The target is SufE, a bacterial sulfur-transfer protein involved in building iron–sulfur clusters.

Target sequence: MSSNTHSRPEKLDKIVQKFKRRDNPKQKYEQLLWYAQKLEPMPETEKTPENKVSGCVSQVYITSTLDQGKIFYQGDSDAQLVKGLVAFLIAGLNGLTPQEIITLTPDFIEETGLQVSLTPSRANGFINIFKKMQQQAIFLSH

The site spans helices, strands and loops. One side is rich in basic residues (Lys11, Lys18, Arg21, Arg22, Lys38) and includes the aromatic Trp34 and Tyr35. Elsewhere lie the acidic Glu40, Glu46 and Asp67, along with Gln68, Phe72 and Gln74.

The starting design is a helical minibinder of 83 residues, with no reliably predicted placement on SufE.

Starting sequence: GDDDDDDDDEEEDLELFDQRMRVRMRRIFQVALRAGDERILRRELRRLARSRKMNPKERRVFRRLVRSFLREFRREMAARAAQ

The two are predicted to dock like this:
């Protein structure tokens, strides 16, 4: 069965489907913690105001580099669940071109169903992290 | 099912490892390139290898990345010498 690869990168779609298959909030929460465990700590020197995500209750930092036309993110947070959200987005977006990231809509976030496992403020923070990553992709595209 | 999920998690875990190592190695590469010194690149890549435990699949990915970055470095140095 062919996926909707034209509207979403295949790697991101596979990760979204993992969350969809985990039907209940506890399973989704446990999957987020799995992602959080994969996130390496960010050096303190990279935790700057420019790298900070606004509109998040937790401290969230995202950095990006361009490597042979592809973007690679690094991120960190002081909250374990939010680390999971950061790690999820990094896993889905790393290795994409700036254009692929810029044109991506946030509807995949709702498709995960994660809102059943998150408070409203964390759900909003999730979207803000994604938008920060898009802003960085726009900056790196020039 | 469950077997499909386990295979997906293992494959994804290895891809995440690959991506994390690329970020770290690119930073090392840039420092070594500014110095124009392959010995710095090799030393820091060995230090990176020692700083973490790797299973056999991760070590295979790591070695492949090391070869790729060394090859790129040598091309850059050759290009500088040709100028």
């Amino acid at each position: 069965m062919s996926s909707n690869t034209h509207s979403r990168p295949e790697k991101l779609d596979k990760i979204v489907q993992k969350f969809k298959r985990r039907d209940n909030p506890k399973q989704k929460y446990e999957q987020l913690l799995w992602y959080a465990q994969k996130l390496e700590p960010m050096p303190e020197t990279e935790k700057t105001p420019e790298n900070k995500v606004s509109g998040c209750v937790s401290q969230v930092y995202i950095t990006s580099t361009l490597d042979q036309g592809k973007i690679f993110y690094q991120g960190d947070s002081d909250a374990q669940l939010v680390k999971g959200l950061v790690a999820f987005l990094i896993a889905g977006l790393n290795g994409l071109t700036p254009q692929e990231i810029i044109t991506l809509t946030p509807d995949f976030i709702e498709e995960t169903g994660l809102q059943v496992s998150l408070t409203p403020s964390r759900a909003n923070g999730f979207i803000n992290i994604f938008k920060k990553m898009q802003q960085q992709a726009i900056f790196l595209s020039h | 099912g469950d077997d499909d999920d386990d295979d997906d998690d293992e494959e994804e875990d290895l891809e995440l490892f690959d991506q994390r190592m690329r970020v770290r190695m690119r930073r090392i590469f840039q420092v070594a390139l500014r110095a124009g010194d392959e010995r710095i690149l090799r030393r820091e890549l060995r230090r990176l290898a020692r700083s973490r435990k790797m299973n056999p699949k991760e070590r295979r990915v790591f070695r492949r990345l090391v070869r790729s970055f060394l090859r790129e470095f040598r091309r850059e140095m050759a290009a500088r010498a040709a100028q």

All structures and binding effects here are computed, not measured, and may be mistaken. Each candidate carries mutations in the binder and is compared with the template, the best design so far.

## Candidate 1: position 69

Phe69→His is predicted to improve binding. The binder now takes a defined position, with His69, in helix 3, hydrogen-bonding to the target's Asp67. Histidine keeps a flat ring but adds polar nitrogens, which plausibly suit a carboxylate better than phenylalanine does. This becomes the template.

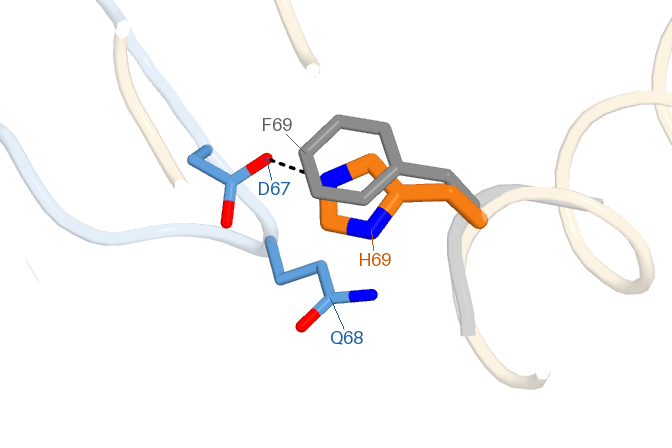
Phe69→His near the target's Asp67 and Gln68, with the old binder laid onto the new pose (old side chain gray, new orange, target residues blue). These views use one predicted model apiece and draw its polar contacts as dashes; the text counts only contacts that most of the models share.

## Candidate 2: position 13

With Asp13→Ala, computed binding goes down sharply. Asp13, in helix 1, forms a salt bridge with the target's Lys38. Alanine cannot, and the model no longer places the binder reliably, which suggests that this charge pair helps anchor the helix. The template stays.

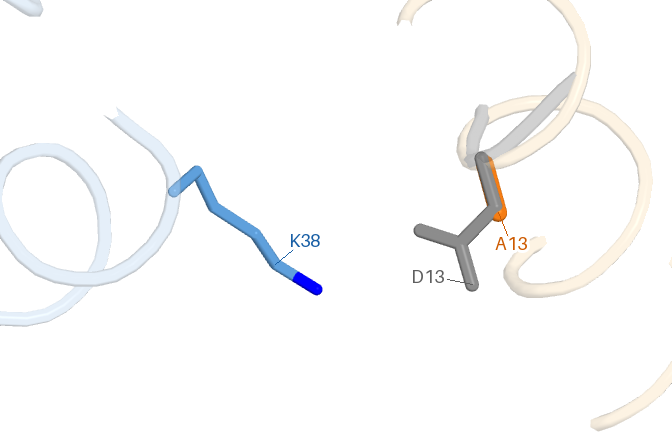
Asp13→Ala beside the target's Lys38, overlaid on the template's pose.

## Candidate 3: positions 19 and 72

Gln19→Met + Glu72→Lys is predicted to impair binding severely. In the template, Gln19 of helix 1 lies against the target's Phe72 and Asn94 and hydrogen-bonds to the latter, while the binder's Glu72 only grazes the target's Gln68. The candidate has no dependable placement. Either the loss of the amide or the charge reversal could be responsible, and both are dropped.

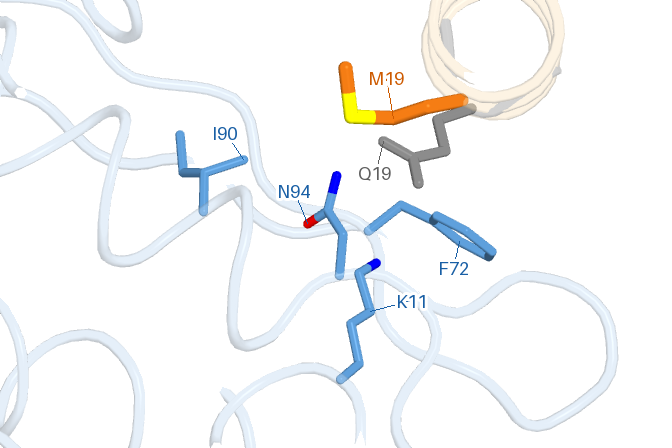
Gln19→Met on the template's pose, among the target's Lys11, Phe72, Ile90 and Asn94.

## Candidate 4: positions 15, 19 and 77

Computed binding goes up with Glu15→Asp + Gln19→Gly + Met77→Leu. Locally, contact shrinks: Asp15 only brushes the target's Lys11, where Glu15 made a salt bridge, and Gly19 hardly reaches its Phe72 and Asn94. Position 77, in helix 3, makes no lasting contact either way.

The gains lie elsewhere, as the binder's Asp5 pairs with the target's Arg21 and Arg22, and its Asp9 settles against the target's Trp34. Smaller side chains may let helix 1 seat differently, though no single mutation can be credited. All three enter the template.

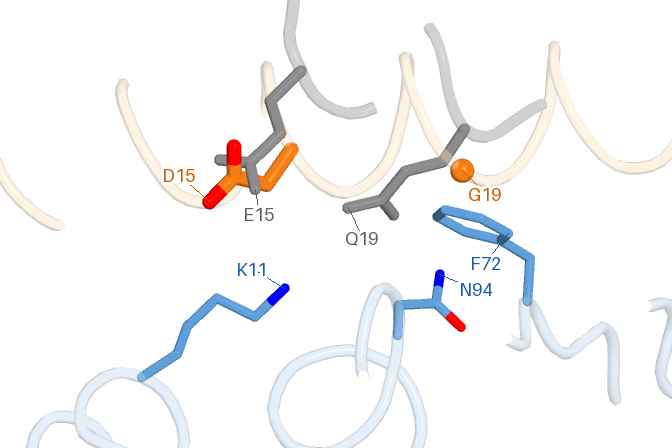
Gln19→Gly and Glu15→Asp, with the target's Lys11, Phe72 and Asn94.

## Candidate 5: positions 12, 52 and 72

Glu12→Tyr + Arg52→Ala + Glu72→Asn sends computed binding far down. Tyr12, in helix 1, rests against the target's Trp34, Tyr35 and Ala91, but gives up glutamate's salt bridge to Lys18 and hydrogen bond to Tyr35. Ala52, in a loop, loses the bridge to the target's Glu40.

Asn72 removes a like charge near the target's Asp67, yet the binder's Arg26 also stops pairing with that aspartate. Lost polar contacts probably outweigh the gains. The template is unchanged.

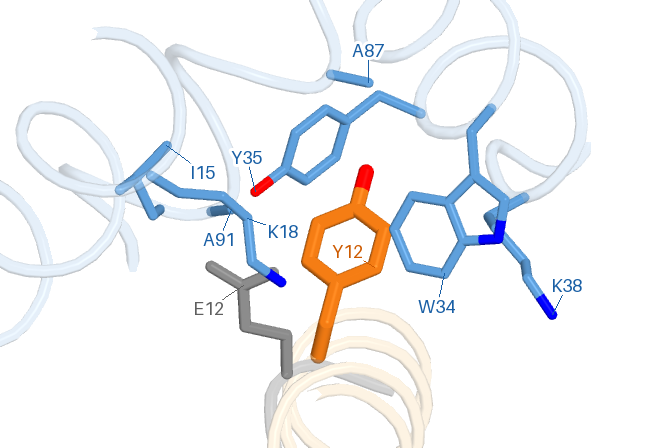
Glu12→Tyr amid the target's Ile15, Lys18, Trp34, Tyr35, Lys38, Ala87 and Ala91.

## Candidate 6: positions 19 and 24

For Gly19→Leu + Arg24→His, the prediction is greatly impaired binding. The binder's placement becomes uncertain. Leucine may crowd the target's Phe72 and Asn94, while histidine, shorter and mostly neutral, is a poor substitute in Arg24's salt bridge from helix 1 to the target's Glu40. Neither mutation is kept.

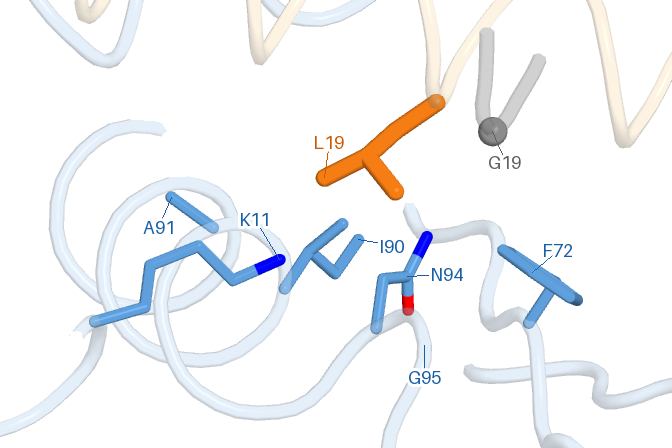
Gly19→Leu, with the target's Lys11, Phe72, Ile90, Ala91, Asn94 and Gly95.

## Candidate 7: positions 13 and 26

Asp13→Gln + Arg26→Lys is predicted to impair binding. Lys26, in helix 1, preserves arginine's contacts with the target's Thr65 and Asp67, salt bridge included. Gln13 still touches the target's Lys38 but loses the charge pairing and the contact with Trp34. The binder's Arg24 also lets go of the target's Glu40. Neutralizing position 13 is the likelier cause, given candidate 2. The template stands.

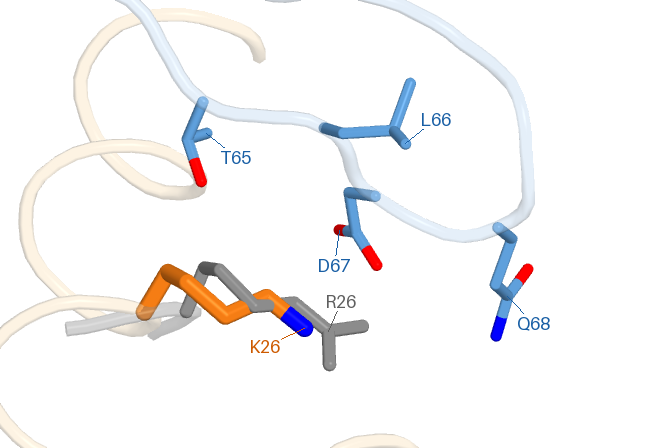
Arg26→Lys beside the target's Thr65, Leu66, Asp67 and Gln68.

## Candidate 8: position 19

Computed binding goes down steeply with Gly19→Ser. Serine adds hydrogen bonds to the target's Asn94 and the backbone of its Tyr73, while the binder's Arg22 no longer lies against the target's Asp67. These contacts do not readily explain so large a drop, though a shift of the helix might. Extra hydrogen bonds do not guarantee a better prediction, and Gly19 stays.

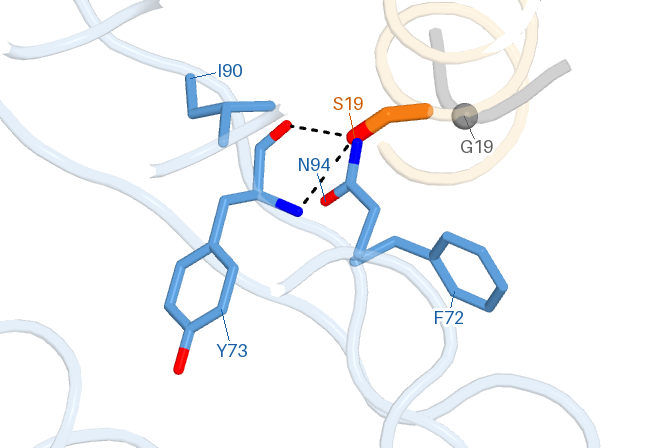
Gly19→Ser, with the target's Phe72, Tyr73, Ile90 and Asn94.

## Candidate 9: positions 9, 13 and 22

Asp9→Asn + Asp13→Glu + Arg22→Met is predicted to impair binding heavily. No reliable complex emerges. Glu13 retains its charge, but Asn9 cannot keep the salt bridge to the target's Lys18, nor Met22 the one to its Asp67. Removing charges at separate points along helix 1 may unseat it. The template is retained.

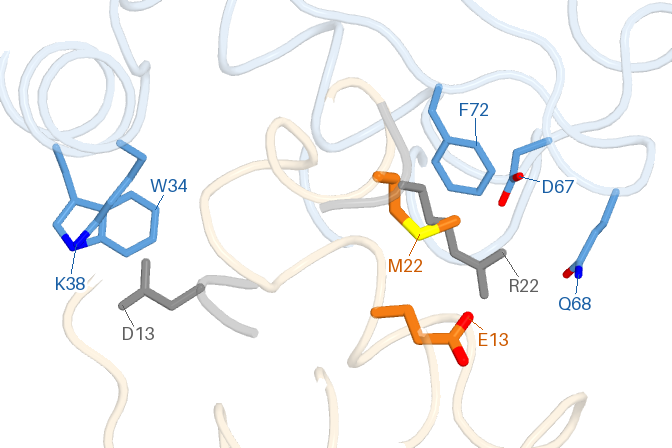
Arg22→Met and Asp13→Glu on the template's pose, with the target's Trp34, Lys38, Asp67, Gln68 and Phe72.

## Candidate 10: positions 8 and 27

Asp8→Glu + Arg27→Lys is predicted to improve binding. Both sit in helix 1. Asp8 scarcely reaches the target's Arg21, whereas glutamate, one methylene longer, forms a salt bridge with it. Lys27 maintains arginine's bridge to the target's Glu46 and hydrogen bond to Gln74. The added reach at position 8 is the probable benefit, and both mutations carry forward.

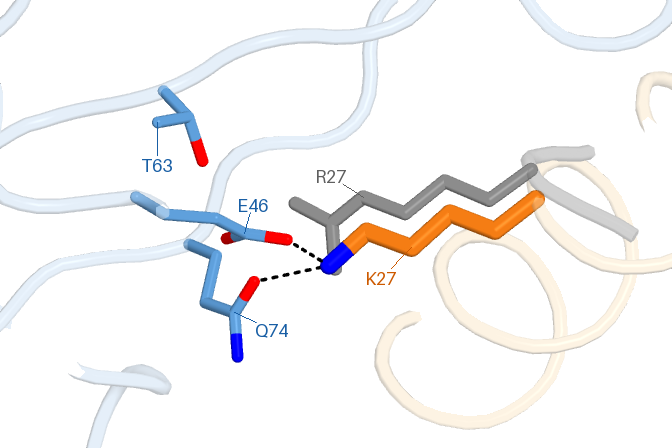
Arg27→Lys near the target's Glu46, Thr63 and Gln74.

## Candidate 11: positions 13, 27 and 29

With Asp13→Glu + Lys27→Arg + Phe29→Ile, computed binding goes up. Glu13 keeps the salt bridge to the target's Lys38 and now lies against that lysine as well as Trp34. Restored Arg27 makes the same contacts as Lys27, and position 29, in helix 1, stays off the interface. The binder's His69 also nestles against the target's Asp67. The longer acid may help, though it is not tested alone. This is the new template.

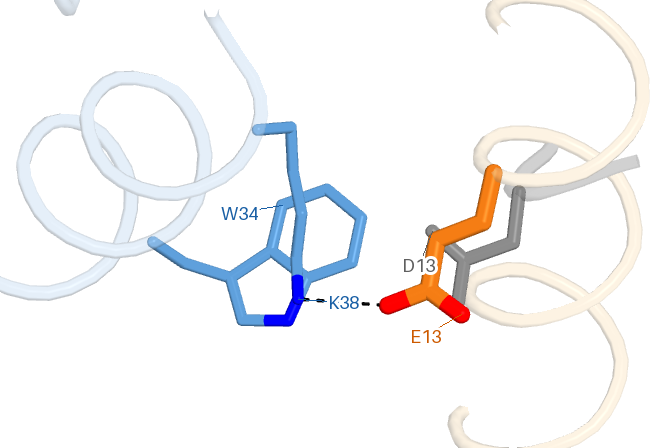
Asp13→Glu beside the target's Trp34 and Lys38.

## Candidate 12: positions 12 and 20

Computed binding goes down for Glu12→Asp + Arg20→Met. Asp12 retains the contacts with the target's Lys18 and Tyr35. Met20, in helix 1, still touches the target's Glu40 but cannot form arginine's salt bridge. The binder's Asp15, by now paired with the target's Lys11, loses that bridge too. Weaker charge pairing is a reasonable explanation, and the template holds.

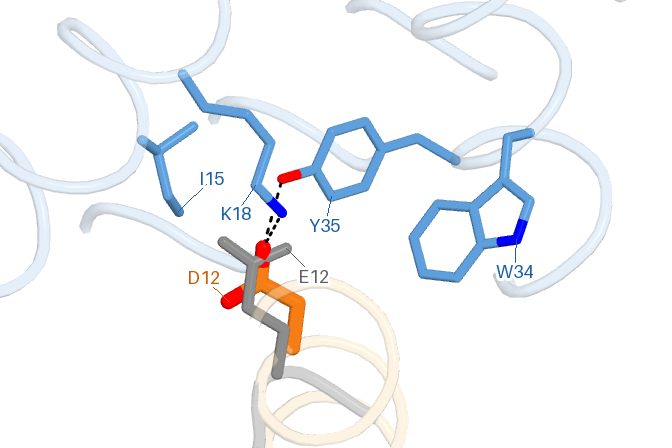
Glu12→Asp, with the target's Ile15, Lys18, Trp34 and Tyr35.

## Candidate 13: positions 12, 40 and 69

Glu12→Ile + Ile40→Val + His69→Phe is predicted to impair binding greatly. The binder loses its defined position. Ile12 can neither pair with the target's Lys18 nor hydrogen-bond to its Tyr35, and Phe69 undoes candidate 1's hydrogen bond to the target's Asp67. Ile40, in helix 2, has no lasting target contact, so the other mutations are likelier causes. None is kept.

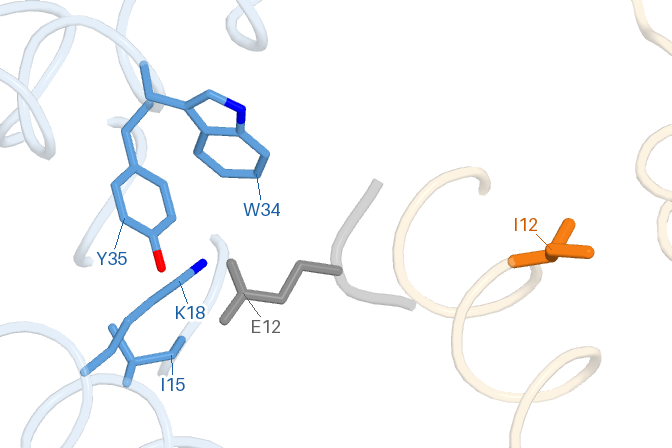
Glu12→Ile on the template's pose, with the target's Ile15, Lys18, Trp34 and Tyr35.

## Candidate 14: positions 9, 22 and 23

Asp9→Tyr + Arg22→Gln + Val23→Leu brings computed binding down drastically. Again the placement is unreliable. Asp9 loses the charge that pairs with the target's Lys18, and Arg22 the charge that pairs with its Asp67. Leucine adds bulk where Val23 fits against the target's Phe72 and Gln74. As in candidate 9, positions 9 and 22 change together, so their effects remain entangled. The template stays.

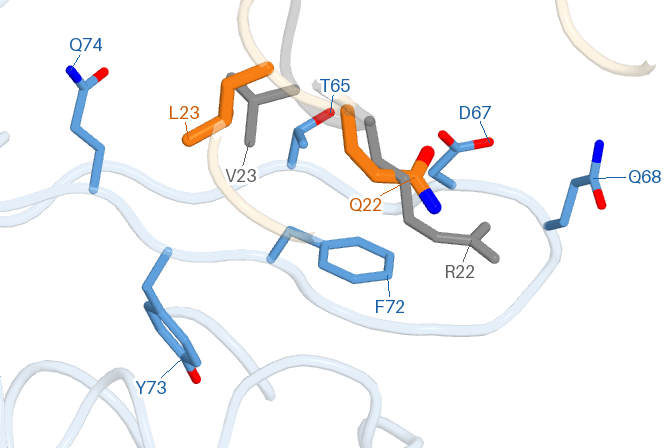
Arg22→Gln and Val23→Leu, with the target's Thr65, Asp67, Gln68, Phe72, Tyr73 and Gln74.

## Candidate 15: position 9

Asp9→Met leaves computed binding about level. Methionine keeps the contact with the target's Trp34 and gives up the salt bridge to Lys18. That bridge appears dispensable, perhaps because the binder's Glu12 also pairs with this lysine. This shifts suspicion in candidates 9 and 14 toward the loss of Arg22. The template keeps Asp9.

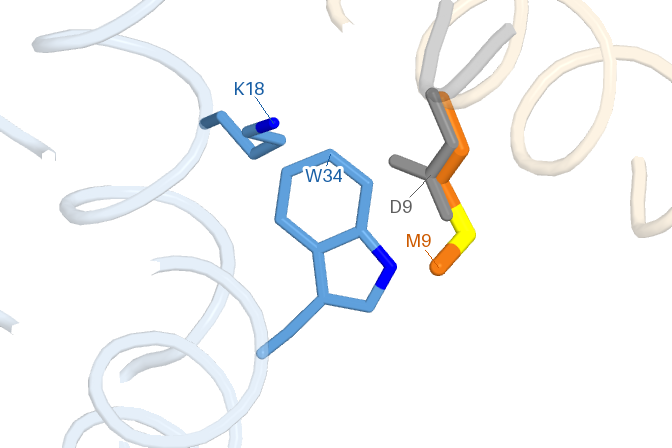
Asp9→Met beside the target's Lys18 and Trp34.

## Candidate 16: positions 12, 13 and 16

Glu12→Phe + Glu13→Trp + Leu16→Gly is predicted to impair binding. Phe12 spreads across the target's Trp34, Tyr35, Lys38 and Ala91, and Trp13 leans on Lys38, but the salt bridges to Lys18 and Lys38 vanish. Gly16 also loses leucine's contact with the target's Lys38 and Ala91. Aromatic packing seems not to repay these losses, and the mutations are dropped.

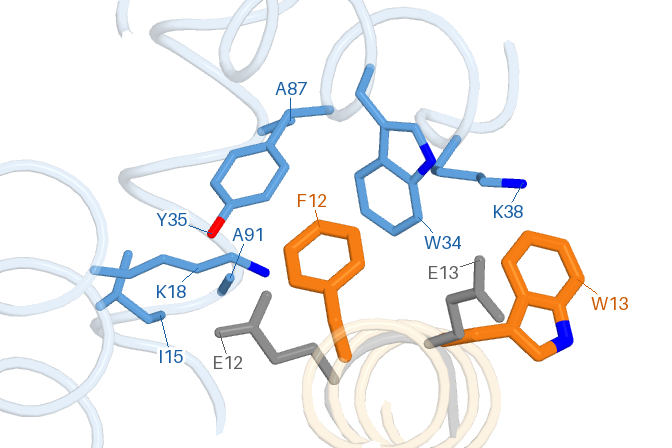
Glu12→Phe and Glu13→Trp among the target's Ile15, Lys18, Trp34, Tyr35, Lys38, Ala87 and Ala91.

## What the predictions favor

The best design is candidate 11, with a confidently modelled interface and far better predicted binding than the start. It carries Asp8→Glu + Asp13→Glu + Glu15→Asp + Gln19→Gly + Phe29→Ile + Phe69→His + Met77→Leu.

Final sequence: GDDDDDDEDEEEELDLFDGRMRVRMRRIIQVALRAGDERILRRELRRLARSRKMNPKERRVFRRLVRSHLREFRRELAARAAQ

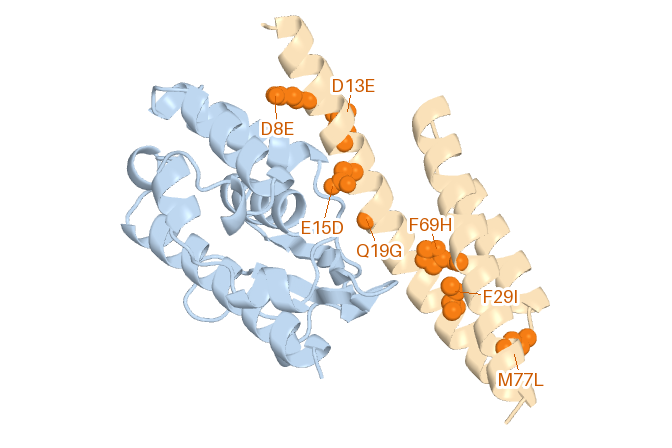
The final complex, with the target pale blue, the binder pale orange and side chains that differ from the start as orange spheres.

The predictions favor a helix 1 that matches the target's charges, acidic first and basic later. Binder acids at positions 5 and 8 meet the target's Arg21, while those at 12, 13 and 15 meet its Lys18, Lys38 and Lys11 respectively. Binder arginines at 20 and loop position 52 meet the target's Glu40, and those at 22 and 26 meet its Asp67. Position 27 pairs with the target's Glu46 as either arginine or lysine.

Between the charges, the binder's Leu16 and Val23 supply nonpolar contact, and position 9 tolerates methionine. Glycine is favored at 19, where even serine is costly. In helix 3, polar His69 suits the target's Asp67 better than phenylalanine.

The predictions argue against adding a side chain to Gly19 and against neutralizing positions 12, 13, 20 or 22, even in exchange for aromatic contact at 12 or 13. Among those charges, only position 13 is tested by a lone mutation, so the other warnings are less certain.